Redesigning a helical minibinder against a TetR/AcrR-family regulator

One lysine on this target draws attention first: in the starting model, the binder approached it with both greasy side chains and an acid. Around it lay a mixed surface, with leucines and aromatic rings on one side, a pair of acids on another, and a small, smooth patch of alanine and glycine farther off. The target was the TetR/AcrR family transcriptional regulator C-terminal domain-containing protein from Nocardioides.

Target sequence: MAAVRHRRGDVVAKAVEVLDTYGLADLTMRRLASELDVRPSALYHHFTNKQYLLAAVADELLERSLKPVEDGPWDARLTAAATGLRESLLAWRDGAELVATVHAFGLGAEKVDDHVAVTLEDSGLNEALRRVVTRTVLHYVFGHATAEQTHLQAASAGALESGDDMSWGAGQEFTAGLALVVDGVRARVSTLA

The binder was a 63-residue minibinder whose first two helices, and the loop between them, made the contacts.

Starting binder sequence: NKQKINQLKFIRSKLKKRAALRIVFQALITGDDNFEKVEKKQSKADKAIDEIFDYLIEKAEKQ

Folding the sequences together gives this model.
């Protein structure tokens, strides 16, 4: 079977559109082929299996929405990196769950590791501690963003009981929790100086 | 009552998302990850979920 008119990048772009419009459960090879006006077999050349398609979608979401962190002190940069990652994950329907899952299986989204880790290069932490801090921050961001996205979807669907709204707002809670994590890192850096 | 129906619909949607991810990434572990097989399993799971929730929603509507 020869490849048809679509490049890999065109397939991934359509997959992102399907994800953001209809959600993860509707992101199938059959729907992609329909959206691209080809048979599903025409798309198999681009991806070994669906896991690699989903990994490519996760990478594309991040490429479009994850912005470089501006210069500044390491702790302000760490805070900005984590905050920007949360915003990137929440920018896309089912984005947090997809990216976190792809990352957990080691198939993609590894740019998030560097996104956080580079902020720590001038912190004074050794490489082992930088990896632990990076992993800790990523776990916090993924966990919080996934919970936020689930809650927002349940609220939007009318599935939450009266009085279960978040009076303090999920963004304010994220920021407060992140500050606790960064305070811990700062304390560790201080004991090394 | 309407909130119960909305809750059932949301849970149905959440289960379909979870099943979709589980089926895809479990296939990586087992090595049986052909696109058509994976999507067939996903379709079967969707139908089973729909059958259960159609019953539950119908029952809730009669309350």
């Amino acid at each position: 079977m020869a490849a048809v008119r679509h490049r890999r990048g065109d397939v991934v772009a359509k997959a992102v559109e399907v994800l953001d419009t209809y959600g993860l459960a509707d992101l199938t090879m059959r729907r992609l082929a329909s959206e691209l006006d080809v048979r599903p077999s025409a798309l198999y050349h681009h991806f070994t299996n669906k896991q690699y398609l989903l990994a490519a979608v996760a990478d594309e979401l991040l490429e479009r929405s994850l912005k470089p962190v501006e210069d500044g002190p390491w702790d302000a940069r760490l805070t900005a990196a984590a905050t920007g990652l949360r915003e990137s994950l929440l920018a896309w329907r089912d984005g947090a769950e997809l990216v976190a899952t792809v990352h957990a299986f080691g198939l993609g989204a590894e740019k998030v590791d560097d996104h956080v880790a580079v902020t720590l290069e001038d912190s004074g932490l050794n490489e082992a501690l930088r990896r632990v801090v990076t992993r800790t921050v990523l776990h916090y961001v993924f966990g919080h963003a996934t919970a936020e996205q689930t809650h927002l979807q349940a609220a939007s669907a009318g599935a939450l009981e009266s009085g279960d709204d978040m009076s303090w707002g999920a963004g304010q809670e994220f920021t407060a929790g992140l500050a606790l994590v960064v305070d811990g890192v700062r304390a560790r850096v201080s004991t090394l100086a | 009552n309407k909130q119960k129906i909305n809750q059932l619909k949301f849970i149905r949607s959440k289960l379909k998302k979870r099943a979709a991810l589980r089926i895809v990434f479990q296939a990586l572990i087992t090595g049986d990850d052909n696109f058509e097989k994976v999507e067939k399993k996903q379709s079967k799971a969707d139908k089973a979920i729909d059958e259960i929730f159609d019953y539950l929603i119908e029952k809730a509507e009669k309350q």

That lysine is the target's K50, the acids are D94 and E97, and the smooth patch runs from A154 to A159. Every structure and every outcome here came out of a computer model, not an experiment, so whether any of these designs truly binds is unknown. Each design was compared with the parent sequence, meaning the best one so far.

1. The first design carried D33N/E39L. In the binder's loop, D33 hydrogen-bonded to the target's N49. On helix 2, E39 formed a salt bridge with K50, hydrogen-bonded to the backbone of M29 and lay against T28. The predicted effect was strongly negative, and the parent sequence stayed. The model could not place either new side chain reliably. Leucine has no charge to pair with K50, which may have contributed.

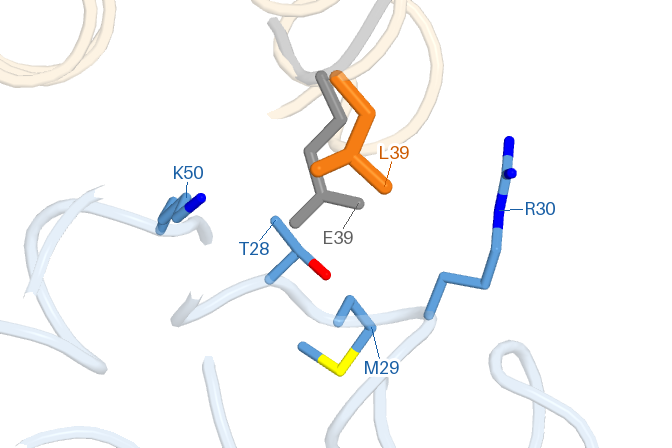
E39L laid onto the earlier design's pose, with the old side chain gray, the new one orange and the target's T28, M29, R30 and K50 blue. Each close-up shows one of several predicted models, with close polar atoms joined by dashes; the text goes by what most predictions agree on, which may be fewer bonds.

2. Next came F25Y/L28R/I29M/Q42W. On helix 1, F25 packed against Q51, T101, V102, F105 and L107 of the target, L28 touched Q51 and L107, and I29 had no lasting contact. On helix 2, Q42 hydrogen-bonded to K50 and to the backbone of A25. This design scored far below the parent sequence, which was kept. No dependable placement emerged for the new residues. A charged arginine beside L107 was probably a poor match, but four replacements moved together.

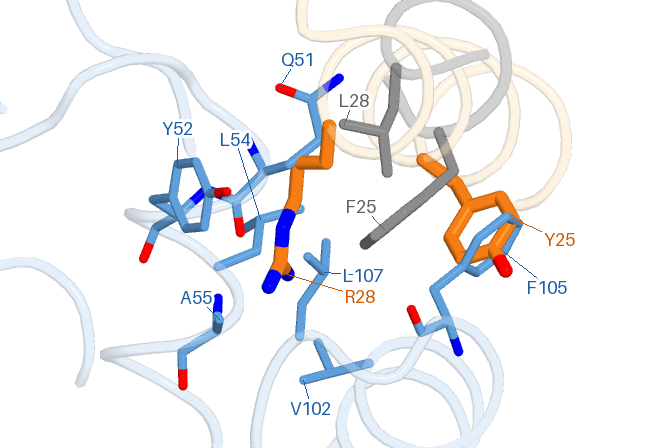
F25Y and L28R laid onto the earlier design's pose, near the target's Q51, V102, F105 and L107.

3. L21V/Q42N shortened two side chains. L21, on helix 1, rested on the target's L24 and E97; Q42 held its hydrogen bonds to K50 and the backbone of A25. In silico, the pair underperformed the parent sequence by a wide margin, so nothing was carried forward. The new contacts could not be read with confidence. Lost reach is a plausible reason, though the design cannot say at which position.

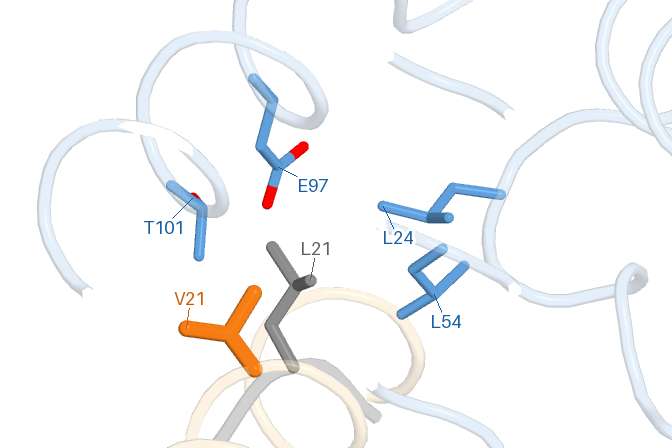
L21V beside the target's L24, L54, E97 and T101.

4. V38A/Q42Y altered helix 2 alone. V38 only grazed K50, while Q42 made the same hydrogen bonds as before. The design was computed to be highly unfavorable, and the parent sequence remained in place. Neither new residue had a trustworthy position. Tyrosine is bulkier than glutamine and lacks its amide, so it may not have replaced those bonds.

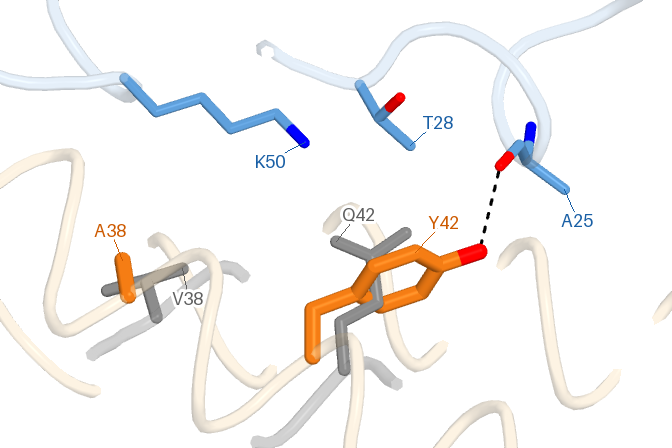
V38A and Q42Y near the target's A25, T28 and K50.

5. F10L/L21K/F25A/E39A reached across both helices. F10 packed on T150, Q153, A154, A157 and A159; L21 on L24 and E97; F25 on the pocket around T101 and F105. E39 paired with K50. The result was expected to be a much weaker binder, and the parent sequence was retained. The modelled interface was too uncertain to assign contacts. Two aromatic rings and one acid had gone at once, a likely loss of both packing and charge pairing, with no way to divide the blame.

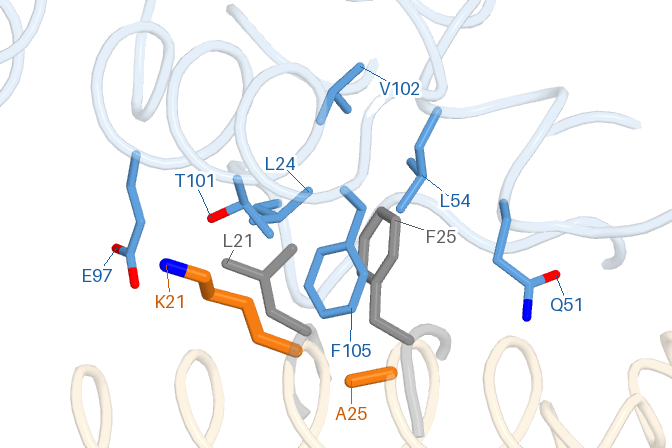
L21K and F25A laid onto the earlier design's pose, with the target's L24, Q51, E97, T101 and F105.

6. Q3V/F35D changed one residue on each helix. Q3 hydrogen-bonded to the backbone of L160 and touched E161. F35 packed against M29, Y44, F47, N49 and K50. This design scored below the parent sequence, a plain loss, and was dropped. Its side chains could not be placed with assurance. Aspartate is small and charged, so it probably could not replace the ring's packing, even with K50 nearby.

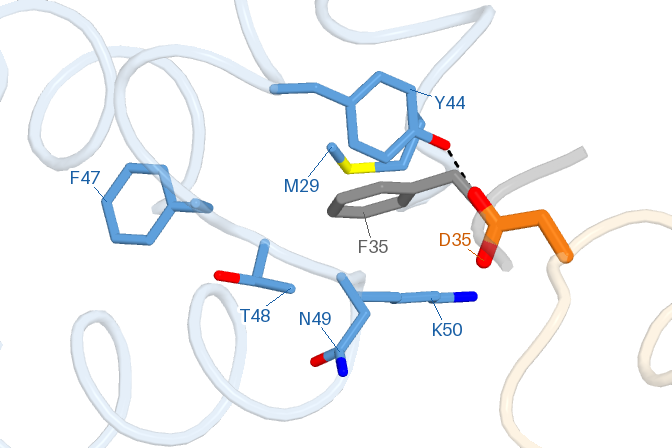
F35D among the target's M29, Y44, F47, T48, N49 and K50.

7. F10E/L28I came next, both on helix 1. F10 lay over the alanine patch and beside T150 and Q153; L28 touched Q51 and L107. The predicted effect was negative, clearly though not drastically, and the parent sequence stood. No firm contacts could be assigned. A charged glutamate facing A154 and A157 was likely a mismatch, although L28I was not tested apart from it.

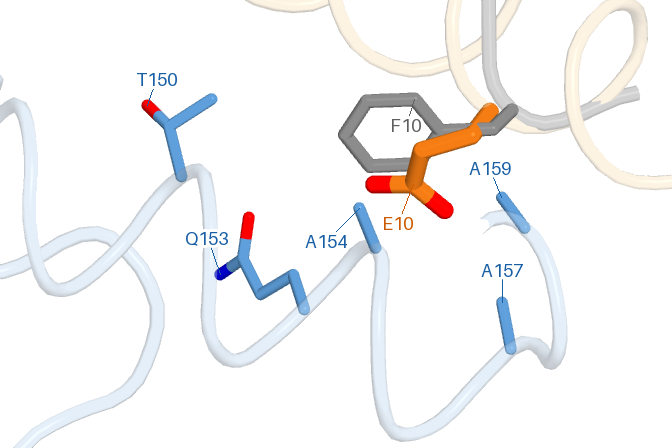
F10E near the target's T150, Q153, A154, A157 and A159.

8. L21N/I29L again touched helix 1. L21 packed on L24 and E97, whereas I29 made no steady contact. In silico, the design fell far short of the parent sequence, which went forward unchanged. The pose was unreliable at both positions. Polar asparagine probably suited L24 less well than leucine did.

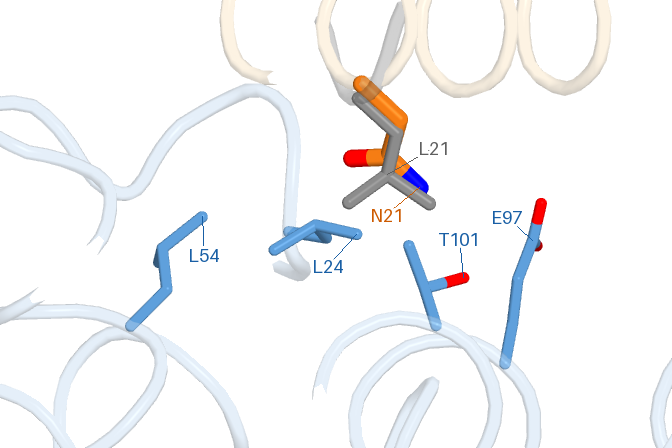
L21N laid onto the earlier design's pose, beside the target's L24, L54, E97 and T101.

9. Q3L/Q42Y paired the two ends of the interface. Q3 hydrogen-bonded to the backbone of L160 and lay on E161; Q42 bonded to K50 and to the backbone of A25. The combination was expected to be a weaker binder, so the parent sequence was kept. The new contacts were again unresolved. Q42Y had also appeared in design 4, which makes the lost glutamine amide a suspect, but neither design isolated it.

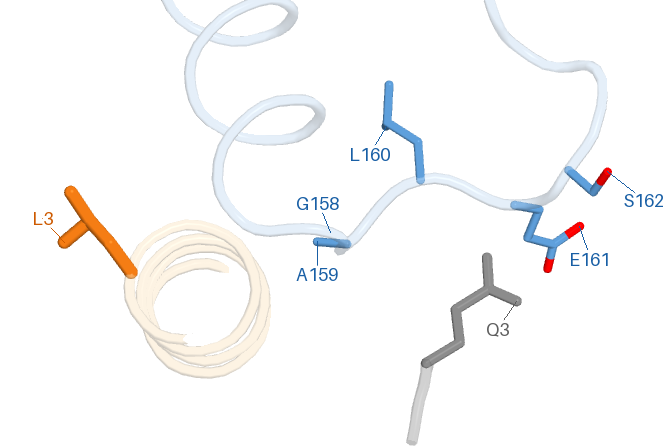
Q3L laid onto the earlier design's pose, near the target's G158, A159, L160 and E161.

10. F25I/D33N followed. F25 filled the space around Q51, T101, V102, F105 and L107, and D33 hydrogen-bonded to N49. The predicted effect was neutral: the design scored about level with the parent sequence and did not replace it. This time the contacts were legible. I25 still touched T101 and F105, and N33 packed on N49 without the hydrogen bond. Isoleucine is smaller than phenylalanine, which fits its narrower reach, but the contacts did not explain why the score held.

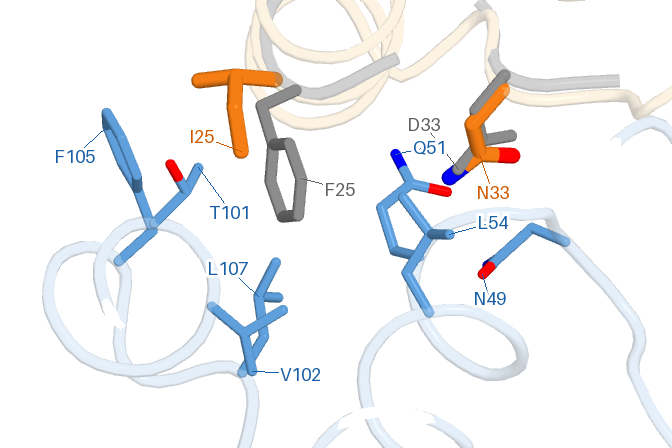
F25I and D33N with the target's N49, Q51, T101, F105 and L107.

11. L28H/D33N kept the loop replacement but changed a different helix 1 residue. L28 had packed on Q51 and L107, and D33 had hydrogen-bonded to N49. The design outperformed the parent sequence in silico by a large margin and became the new parent. H28 kept both of the leucine's contacts and added a hydrogen bond to Q51. N33 packed on N49 and Q51, and I29 now met F105, while V24 lost its backbone hydrogen bond to Q51. A side chain both aromatic and polar plausibly suited Q51 and L107 together, though D33N may have shared in the gain.

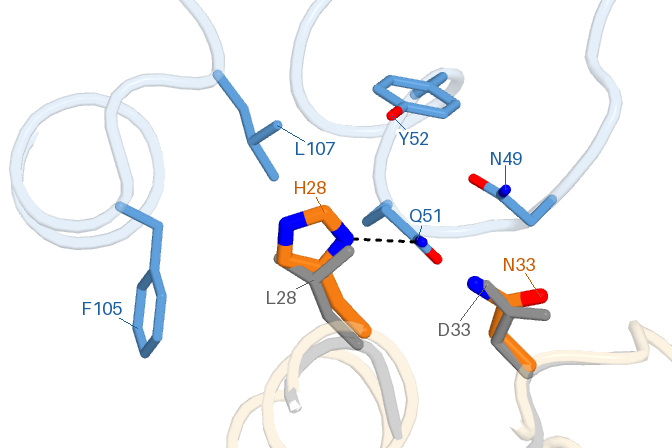
L28H and D33N near the target's N49, Q51, F105 and L107.

12. From that parent came F10Y/K17N/F35M/E39R. F10 covered the alanine patch, K17 formed a salt bridge with D94 and hydrogen-bonded to Q153, F35 packed around Y44 and K50, and E39 paired with K50. The design was computed to be far less favorable, and the parent sequence survived. None of the four could be placed securely. E39R set a positive charge near a lysine, and K17N removed one near an acid; both probably hurt, but the design could not rank them.

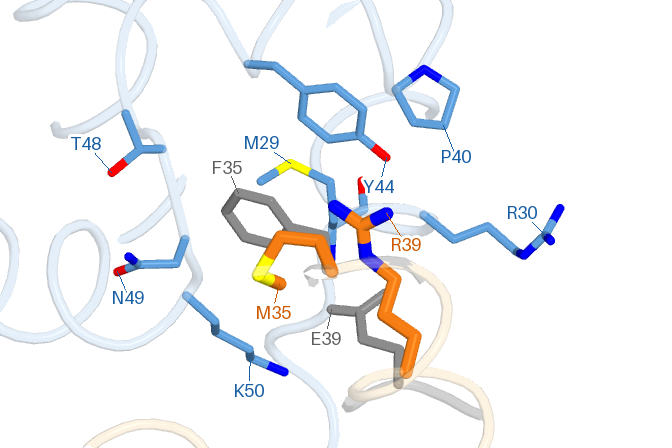
F35M and E39R laid onto the earlier design's pose, with the target's M29, Y44, T48, N49 and K50.

13. H28N/F35N placed asparagine at two aromatic positions. H28 hydrogen-bonded to Q51 and packed on L107; F35 lay against M29, Y44, F47, T48, N49 and K50. It scored far below the parent sequence and was not carried forward. The model gave no clear account of the new contacts. Losing two rings at once likely removed packing surface that a small amide could not restore.

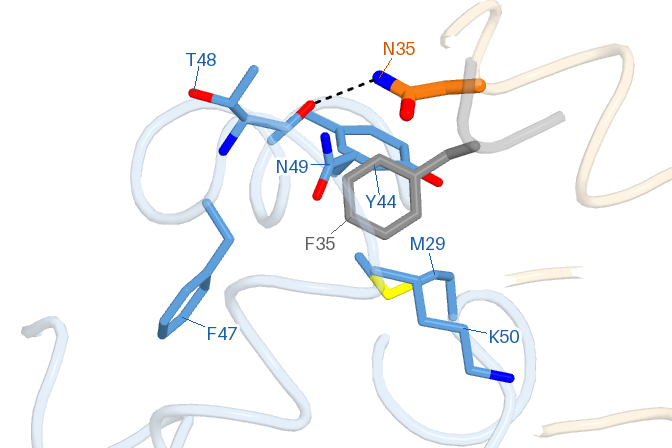
F35N among the target's M29, Y44, F47, T48, N49 and K50.

14. N6D/E36R tried acid for amide on helix 1 and base for acid on helix 2. N6 hydrogen-bonded to the backbone of G158, and E36 brushed Y44. The predicted effect was negative, a plain step down, and the parent sequence held. D6 still touched G158 but without the hydrogen bond, and R36 had no steady contact. The missing bond at G158 is the likelier cost, since E36 had contributed little contact.

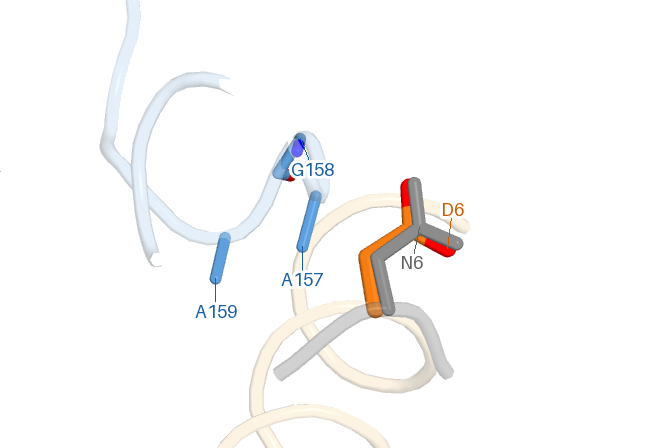
N6D beside the target's A157, G158 and A159.

15. K14Q/F35W came next. K14 paired with E97 and hydrogen-bonded to T150, while F35 packed on M29, Y44, F47, T48, N49 and K50. The design was expected to be a stronger binder, by a clear margin, and it became the parent sequence. W35 reached L53 and hydrogen-bonded to the backbone of F47 and T48, while still packing on M29, Y44, N49 and K50. Q14 bonded to Q153, K17 now paired with E97, and N33 hydrogen-bonded to N49. Tryptophan's larger ring and added polar group probably helped, though K14Q came with it.

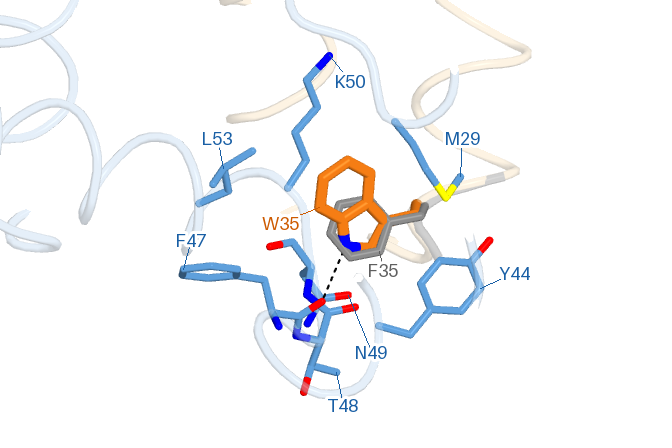
F35W among the target's M29, Y44, F47, T48, N49, K50 and L53.

16. Q3L/K16Y/F25M/H28Y were all on helix 1. Q3 bonded to the backbone of L160, K16 skimmed A25, F25 packed around T101 and F105, and H28 bonded to Q51. The predicted effect was positive, a clear gain, and all four were carried forward. L3 packed on A159, L160 and E161; M25 kept T101, F105 and L107; Y28 kept Q51 and L107 without the hydrogen bond; Y16 still only skimmed A25. Leucine's apolar surface may have suited A159 and L160, but the contacts did not show which replacement mattered.

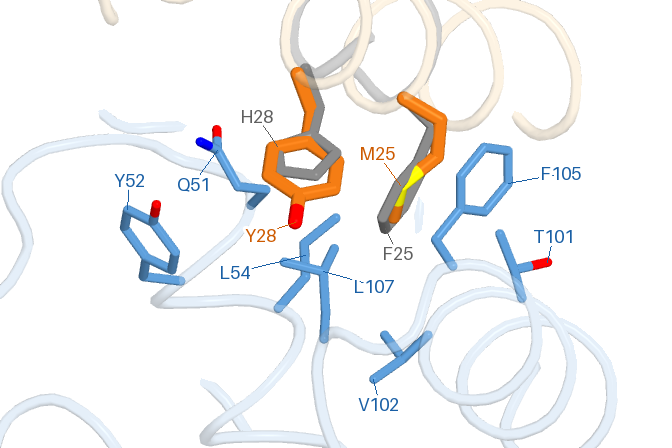
F25M and H28Y near the target's Q51, T101, V102, F105 and L107.

17. Y16V/K17R tested the neighboring positions. Y16 had slight contact with A25; K17 formed salt bridges with D94 and E97 and lay against L24. This design underperformed in silico, plainly, and the parent sequence stayed. V16 touched A25 no more firmly. R17 kept both salt bridges and gained a hydrogen bond to Q153, yet R18 lost its salt bridge with E97. That loss may have offset the gain, but the contacts did not settle the matter.

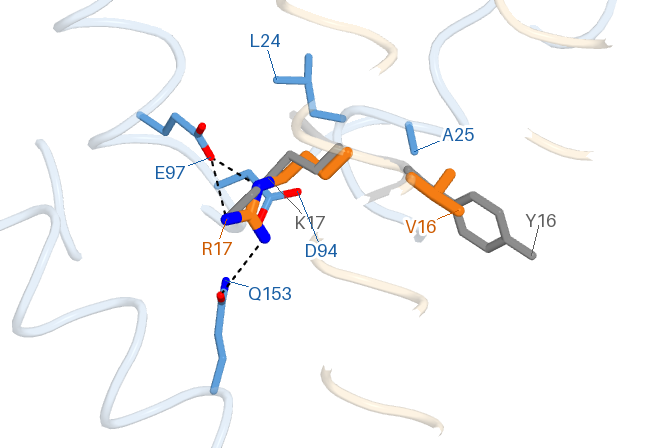
Y16V and K17R near the target's L24, A25, D94, E97 and Q153.

18. N6S/L21M returned to two earlier positions. N6 hydrogen-bonded to the backbone of G158, and L21 packed on L24, E97 and T101. The design scored below the parent sequence, again a plain loss, and was set aside. S6 only lightly touched A157, G158 and A159, without the hydrogen bond. M21 met L24, L54, L98 and T101. R18 lost its salt bridge with E97, and E36 its hydrogen bond to Y44. Serine's shorter side chain probably cost the bond at G158.

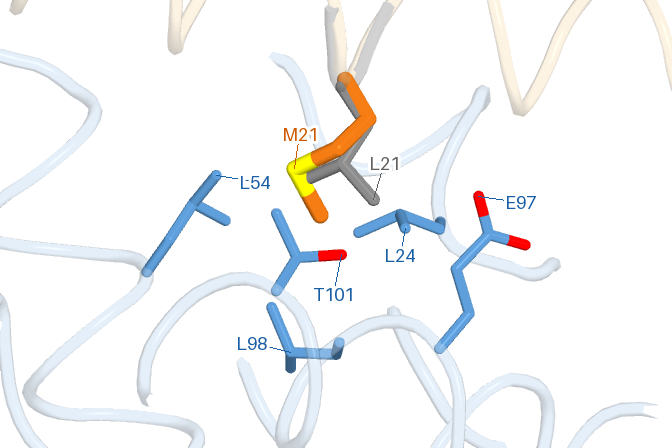
L21M beside the target's L24, L54, E97, L98 and T101.

The best overall was design 16, predicted to be far stronger than the start. It differed by Q3L/K14Q/K16Y/F25M/L28Y/D33N/F35W.

Final binder sequence: NKLKINQLKFIRSQLYKRAALRIVMQAYITGDNNWEKVEKKQSKADKAIDEIFDYLIEKAEKQ

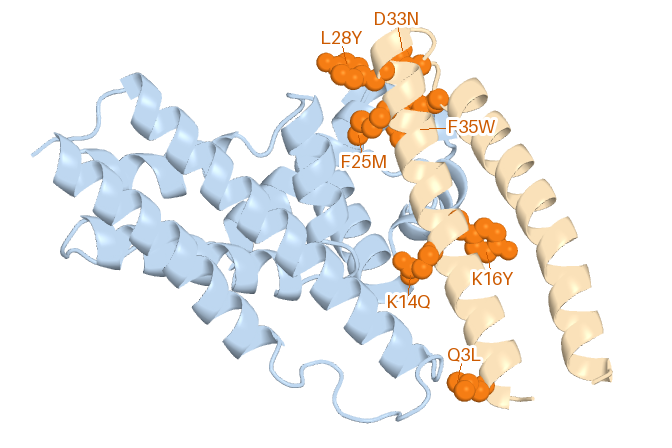
The whole final complex, with the target pale blue, the binder pale orange and the side chains that differ from the start shown as orange spheres.

What did this target want? Around K50, the predictions favored an acid at binder position 39 and glutamine at 42; every replacement there came in a losing design, though always with company. Position 35 favored a large aromatic, tryptophan above all, and aspartate, asparagine and methionine all appeared in losses. Position 28, facing Q51 and L107, favored histidine and then tyrosine, while arginine, isoleucine and asparagine came in losing sets.

Near T101 and F105, position 25 was more forgiving: methionine came with a gain and isoleucine with no change, whereas alanine and tyrosine came with losses. Leucine at 21 was never bettered. Phenylalanine at 10 suited the alanine patch better than any alternative tried, and asparagine at 6 held the backbone of G158. Positive charge at 17 and 18 matched D94 and E97. Position 3 remained unsettled, since leucine there appeared in both a loss and a gain.

The predictions advised against charge at positions 10 and 35, a positive charge at 39, and short side chains where a ring had packed. Because the replacements always came in groups, these lessons are best held as strong hints and tested one at a time.